Designing a minibinder against an SGNH/GDSL hydrolase

The starting design is a 67-residue minibinder that lays three strands, and the tip of a helix, against a mostly helical face of an SGNH/GDSL hydrolase family protein from Spirochaetota. All structures and outcomes here are computed; none comes from an experiment.

Target sequence: MRILIRGGSIAAGIGAARSYVDIVRERLAADGREVLNVSRARDTSFQAVWDFAPDIEQFRPDILVLHFGIDDIYRPVYRSEFRENLVQVIRLARVRFNPKIYLMGSHSFPNPVEMDAAWIFYSTMREVAQDLACVFVPVHLAWMNHLYETGRKHEELVQKDERLPNEEGHRLYAKALIKAFARNGVCG

Starting binder: DLEERVRRQLVKEGKIKEDTDLEISDFYDDDDDDDDDVLYVLVRVRDGDDDDDDDGYSYLFAKLKIN

The predicted pose of the binder on its target:
């Protein structure tokens, strides 16, 4: 079983010595799963469409994780373009190698203006996942639950650039993805 | 019913007043190994008198036990 992670800056692990993809790879090695990361800094959902063949199709993964949104917000990519790009990638992947598809969100923001922008994109991912029978990974809820349970502050989990989780923040991303995988029989 | 349960929980935690306007933005049924009756809720609330530095709203988290 081959799992492919395709995202932007967060999935590329920018500013973290150990990314959530590294943690997931280590955890899933016990289940004999191969985890490939083809994410690149600042890539948006447009790059997922434009570079579909070299980035995604050539690997023909059994599981495809699409992790976009934060870079899209800041480029900017409009919500309607983001939705259309996700739908295009999903349809191409299904026609060509029919993987199981996960749409992965990102963390929450304490600033409500920033959270409004993030929620526009996260809710779009949830809608696409509902419409096209993908699994949505609600990282923002896992993140908020962690803050709620531990009493830790948001700034302890992000870099100076709050768009990017630090290494501890990456552990929460990994936890959310591993939970989704476990619920869907990918790991134990 | 969900809105009322969320309101009660957030009032109990001291996060909002009884009459605070709230909107449920997102929710997720967390089906964990040991606990499959927990609901995570993203809540948008309108700040009452104390909203001078924002647009009069904030996002809160509520965790509900579903029995």

The binder's first strand sets Asp26 against the target's Trp119, Arg126 and His140, Tyr28 against Pro138, Leu141 and Arg183, and Asp30 against Lys179. On the second, Tyr40 and Leu42 cover largely nonpolar surface, while Arg44 pairs with the target's Asp116. The third carries Tyr57 and Tyr59, both hydrogen bonded to that same aspartate, followed by Phe61 and Lys63. These last two join Glu13, from the binder's helix, around the target's Tyr148.

Each variant is made from the current lead, initially the starting design, and compared with it. Substitutions always refer to the binder.

Q: Is the Glu13→Gln variant predicted to be a stronger binder?

A: No, it is predicted to be weaker, and the lead is unchanged. Glu13 both hydrogen bonds to the target's Tyr148 and rests against it. Glutamine keeps the bond but loses the packing. A charged carboxylate generally accepts a hydrogen bond more strongly than a neutral amide, which may also matter.

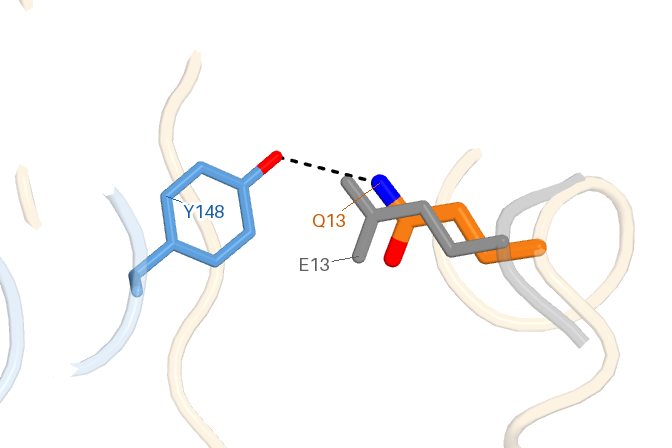
Glu13→Gln beside the target's Tyr148, with the old side chain gray, the new one orange and target residues blue, as in all the close-ups. Each close-up shows one of several predicted models, with close polar atoms joined by dashes; the discussion ignores those that don't recur across predictions.

Q: Does the Asp26→Lys + Phe61→Tyr variant hold the target more tightly in the model?

A: Seemingly not; its predicted grip loosens greatly, and it is dropped. In the lead, Asp26 lies against the target's Trp119, forms a salt bridge with Arg126 and hydrogen bonds to His140, while Phe61 covers Met144, Asn145 and Tyr148. The variant cannot be placed reliably, so its contacts are unknown. Lysine would face a like charge at Arg126, and tyrosine adds a hydroxyl to a packed site, but their effects cannot be separated.

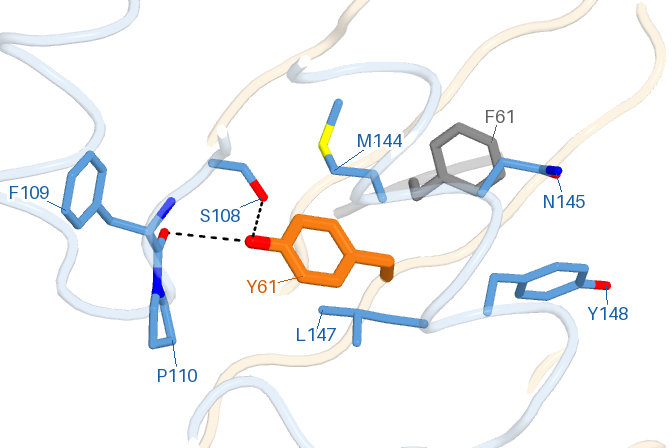
Phe61→Tyr with nearby target residues, including Met144, Asn145 and Tyr148.

Q: A colleague expects Leu42→Met to bind more poorly than the current lead. Do the predictions agree?

A: No, it is predicted to bind more strongly, and it becomes the current lead. Leucine, on the middle strand, sits against the target's Met115, Trp119 and Met144. Methionine keeps these partners and also reaches His140. Its longer, unbranched side chain probably fills this largely nonpolar patch more completely.

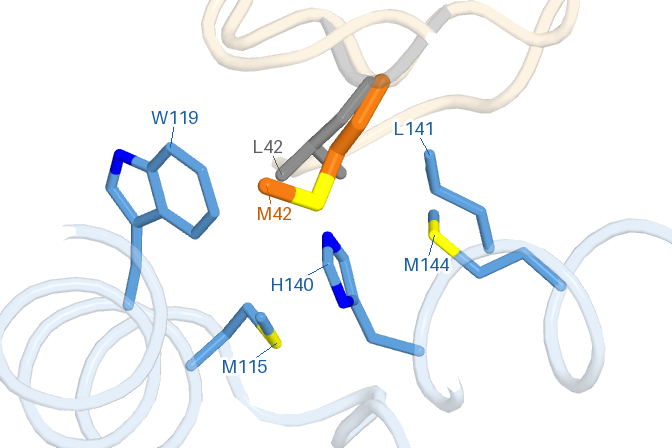
Leu42→Met among the target's Met115, Trp119, His140, Leu141 and Met144.

Q: If Arg44→Lys were the only difference from the current lead, would predicted binding remain the same?

A: Yes, roughly, so Arg44 stays. Both side chains form a salt bridge with the target's Asp116, which suggests that either long, positive residue can do the job.

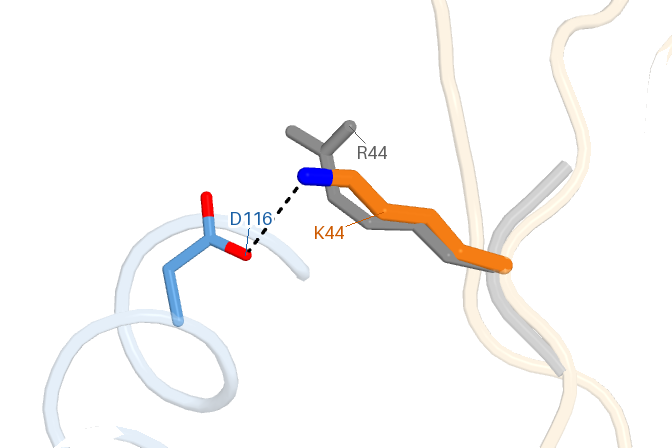
Arg44→Lys beside the target's Asp116.

Q: Is Tyr40→Glu + Lys63→Tyr a stronger binder in the model?

A: No, it is modelled as weaker and is set aside. Tyr40 lies across the target's Leu141 and Asn145; glutamate touches and hydrogen bonds to Asn145 but gives up the nonpolar Leu141. At position 63, tyrosine still leans on the target's Tyr148, but lysine's hydrogen bond to Asn145 and salt bridge with Glu149 are gone. Either loss could contribute.

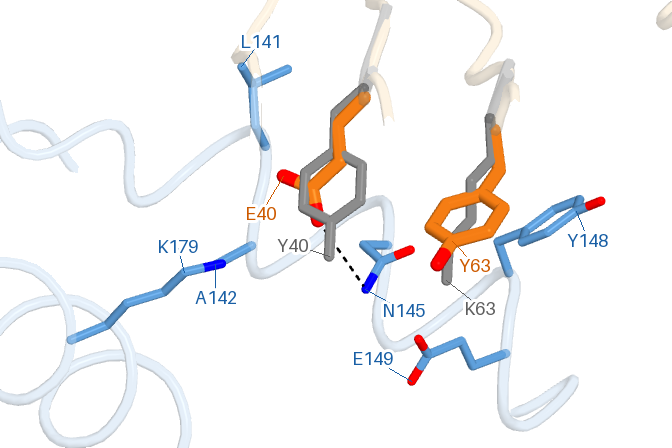
Tyr40→Glu and Lys63→Tyr near the target's Leu141, Asn145, Tyr148 and Glu149.

Q: Is the Gln9→Glu + Lys63→Ser variant predicted to hold on more tightly?

A: Seemingly not; its modelled grip is much looser, and the lead stands. Position 9, in the binder's helix, only grazes the target's Tyr148 before and after. Serine at 63 merely brushes that ring and loses lysine's links to Asn145 and Glu149. Elsewhere, the binder's Asp32 lets go of the target's Arg183. Shortening Lys63 is a plausible cause, though the new charge at position 9 cannot be ruled out.

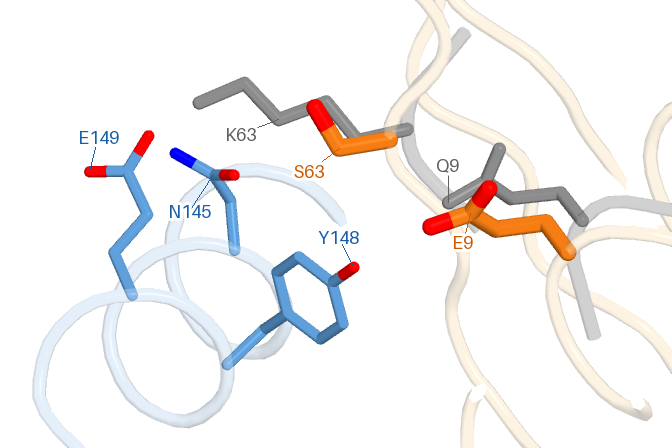
Lys63→Ser and Gln9→Glu near the target's Asn145, Tyr148 and Glu149.

Q: Is my colleague right to expect poorer binding from Phe27→Val + Asp31→His?

A: No, predicted binding is comparable, and neither substitution is kept. Phe27 only skims the target's Arg126 and Leu141, and valine skims just Arg126. In the binder's loop, Asp31's salt bridge with the target's Arg183 gives way to a backbone hydrogen bond from His31, and neighbouring Asp32 loses its hold on that arginine. These exposed charge pairs seem to contribute little.

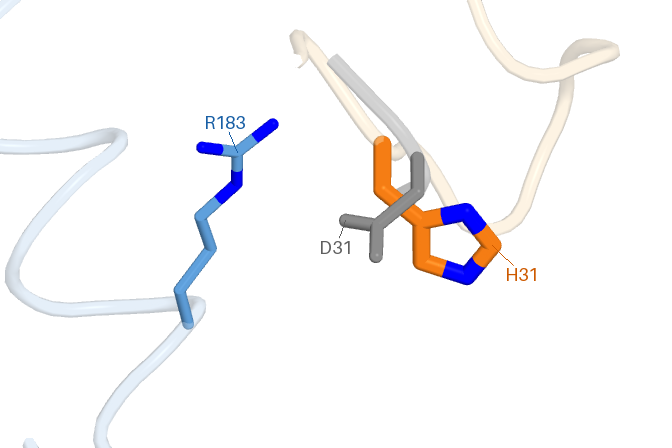
Asp31→His beside the target's Arg183.

Q: With Asp30→Glu + Asp32→Gln as the only changes, would predicted binding stay the same?

A: Yes, about the same, and the lead is retained. Glu30 preserves aspartate's salt bridges with the target's Lys179 and Arg183 and adds packing against Lys179. Gln32 has no lasting contact, whereas Asp32 lay against Arg183 and paired with its charge. The changes may offset each other, or both may be minor.

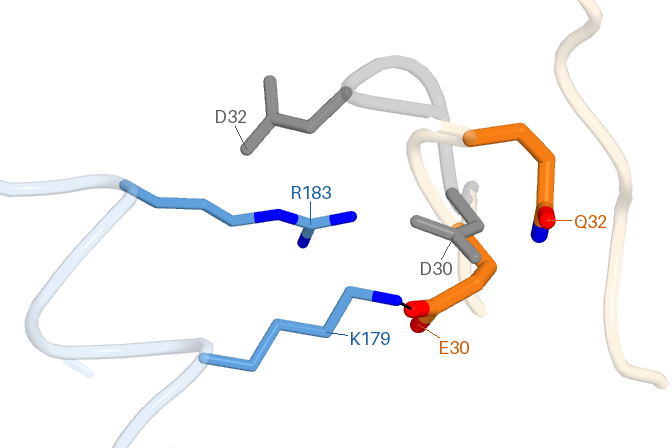
Asp30→Glu and Asp32→Gln near the target's Lys179 and Arg183.

Q: Does Tyr59→Val make a stronger binder, as computed?

A: No, it is predicted to be far weaker and is discarded. Tyr59, on the third strand, fits against the target's Pro112, Met115 and Asp116 and hydrogen bonds to Asp116. With valine, no dependable binding arrangement emerges. Valine has neither the ring's reach nor its hydroxyl, and since this is the only substitution, the tyrosine appears to anchor the interface.

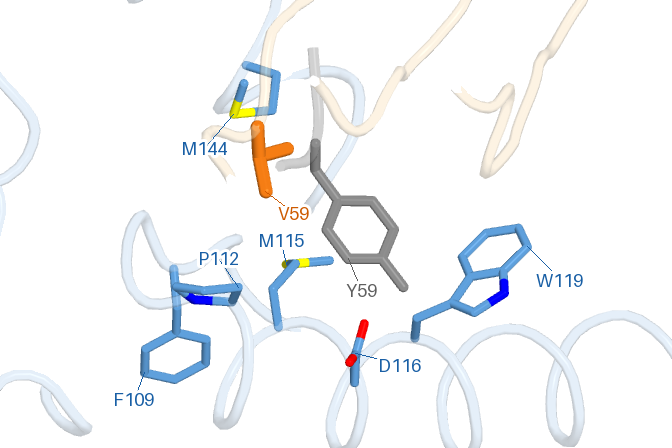
Tyr59→Val with surrounding target residues, including Pro112, Met115 and Asp116.

Q: Does the Ser25→Met + Asp55→Tyr variant grip the modelled target more tightly?

A: Seemingly yes; predicted binding improves, and both substitutions join Met42 in the current lead. Position 25 makes only glancing contact with the target's Trp119 either way. Asp55, in a binder loop, has no persistent partner, but tyrosine there hydrogen bonds to the target's Asn111 and lies over Asn111, Pro112 and Val113. The gain comes despite Asp32 losing its salt bridge with Arg183. The enlarged footprint is the likeliest explanation, although neither substitution is tested alone.

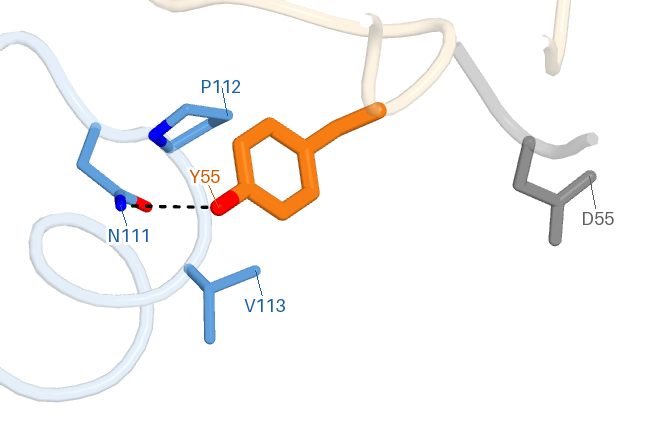
Asp55→Tyr beside the target's Asn111, Pro112 and Val113, with the old binder laid onto the new pose.

Q: A colleague thinks Phe27→Tyr should bind more poorly than the current lead. Does the model agree?

A: No, computed binding is comparable, so Phe27 remains. Either ring only brushes the target's Arg126 and Leu141, and the added hydroxyl finds no partner on the target.

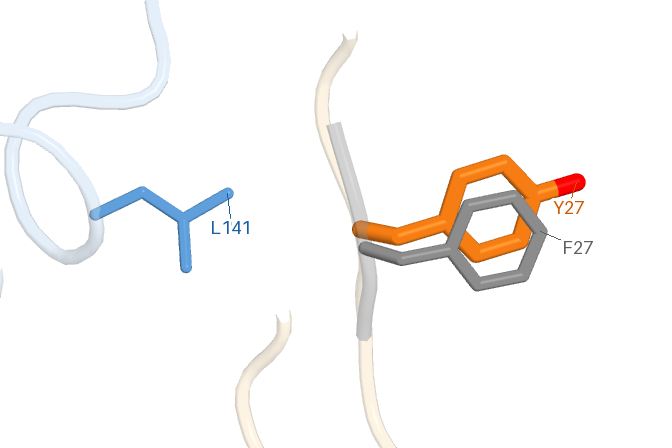
Phe27→Tyr near the target's Leu141.

Q: If Asp30→Glu were the only difference, would predicted binding remain the same?

A: Yes, essentially, and Asp30 is kept. Aspartate pairs with the target's Lys179 and Arg183. Here glutamate pairs only with Lys179, but also rests along it. Either acid seems to suit this positive patch.

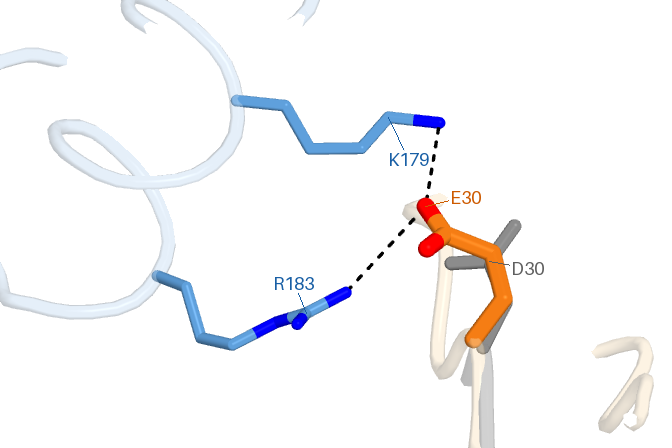
Asp30→Glu near the target's Lys179 and Arg183.

Q: Is Arg44→Lys predicted to be stronger now that the lead carries Met25 and Tyr55?

A: No, it is predicted to bind about as well, and arginine stays. Lysine again takes over the salt bridge with the target's Asp116, so the two look interchangeable in both backgrounds.

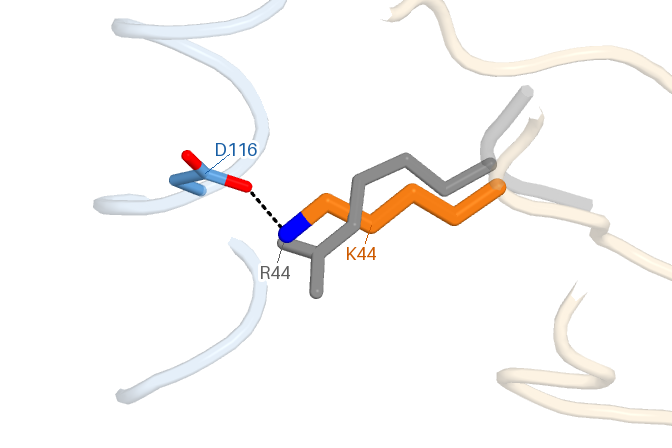
Arg44→Lys next to the target's Asp116.

Q: Does the Leu39→Ile variant hold on more tightly in the model?

A: Seemingly not; its predicted grip stays similar, and it is not adopted. Although position 39 lies on the second strand, neither residue makes sustained contact with the target. Side chains alternate direction along a strand, so this one probably points away while Tyr40 faces the interface.

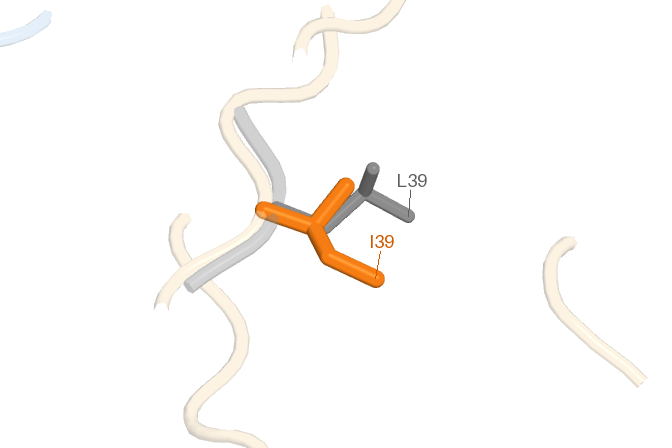
Leu39→Ile, with no target residue close enough to be drawn.

Q: Is it true, as my colleague thinks, that Tyr57→Met + Phe61→Tyr is predicted to bind more poorly?

A: Yes, predicted binding is far poorer, and the lead stands. Tyr57 lies against the target's Pro112 and Asp116 and hydrogen bonds to Asp116; methionine only grazes Pro112. Tyr61 keeps phenylalanine's contacts with Met144, Asn145 and Tyr148 and adds a hydrogen bond to Asn145. Elsewhere, the binder's Tyr55 parts from Asn111 and its Tyr40 from Leu141. The contacts point toward the loss of Tyr57, but both variants containing Tyr61 fare very poorly, so that substitution remains suspect too.

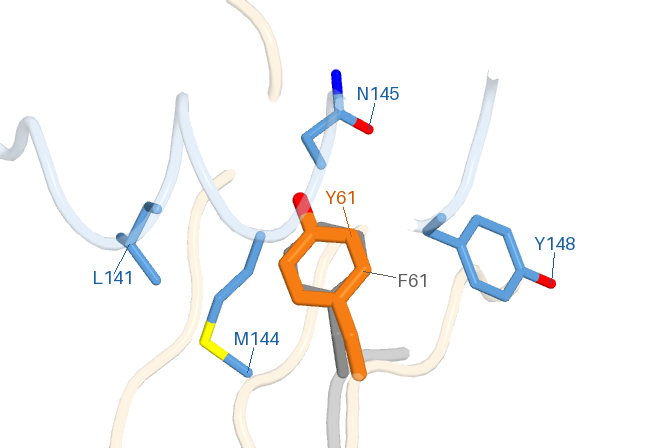
Phe61→Tyr among the target's Leu141, Met144, Asn145 and Tyr148.

Q: With only Phe27→Leu + Lys63→Glu changed, would predicted binding remain the same?

A: No, it is predicted to decrease, so neither is carried forward. Leu27 is peripheral, like phenylalanine, just skimming the target's Leu141. Glu63 still rests on Tyr148, but loses the bonds to Asn145 and Glu149 and brings a negative charge near the latter. The binder also seems to shift: Tyr28 trades Pro138 and its hydrogen bond to Arg183 for Ala142 and Asn145, Asp26 meets Leu141, and Glu13 stops packing against Tyr148. Since position 27 tolerates other substitutions, losing Lys63 is the likelier cause.

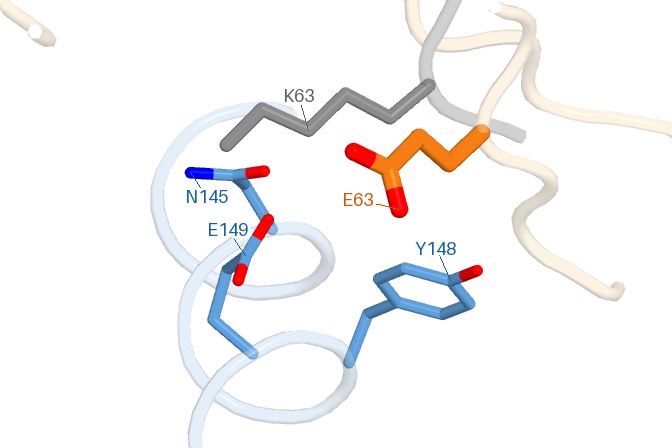
Lys63→Glu near the target's Asn145, Tyr148 and Glu149.

Q: Is the Val6→Ala + Phe27→Tyr variant predicted to be a stronger binder?

A: No, it is expected to bind about as well, and the lead is unchanged. Position 6, in the binder's helix, stays out of the interface with either residue, and Tyr27 again only brushes the target's Arg126 and Leu141. The binder's Asp29 gains a backbone hydrogen bond to Arg183, with no evident benefit.

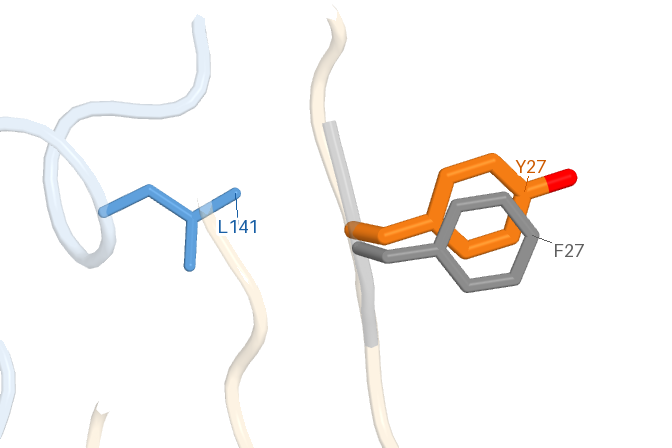
Phe27→Tyr close to the target's Leu141.

The best design overall carries Ser25→Met + Leu42→Met + Asp55→Tyr. It is predicted to bind far better than the starting design, and its interface is modelled with confidence.

Final binder: DLEERVRRQLVKEGKIKEDTDLEIMDFYDDDDDDDDDVLYVMVRVRDGDDDDDDYGYSYLFAKLKIN

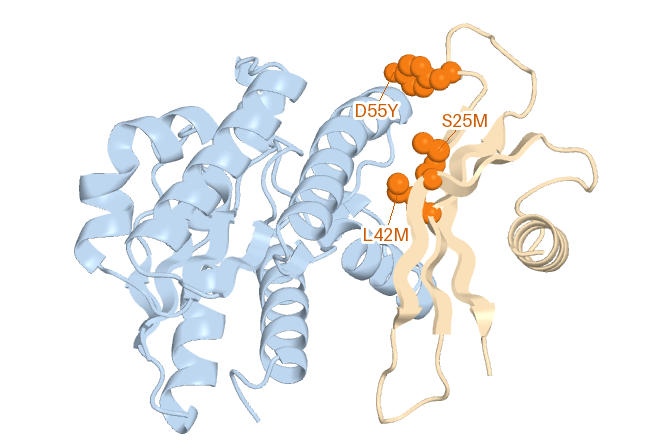
The final complex, with the target pale blue, the binder pale orange and the side chains that differ from the start shown as orange spheres.

The predictions favor a binder that covers this target's nonpolar surface with large side chains while satisfying the charges around it. The clearest requirement is Tyr59, with its ring against the target's Pro112 and Met115 and its hydroxyl reaching Asp116. Methionine is preferred to leucine at binder position 42, among the target's Met115, Trp119, His140 and Met144. Tyr57, Tyr55, Tyr40 and Phe61 also look worth keeping, although the evidence for each comes from paired substitutions. Tyr28 contacts the target's Pro138, Leu141 and Arg183 but is untested.

For the polar partners, the predictions favor glutamate at binder position 13 beside the target's Tyr148, lysine at 63 facing Asn145 and Glu149, and arginine or lysine at 44 facing Asp116. Asp26 appears well matched to the target's Arg126, and either acid serves at position 30 near Lys179. Binder positions 6, 27, 31, 32 and 39 tolerate the substitutions tried in variants that leave the main contacts intact. The predictions argue against shrinking the third strand's tyrosines, giving up Lys63, or placing like charges opposite the target's Arg126 and Glu149.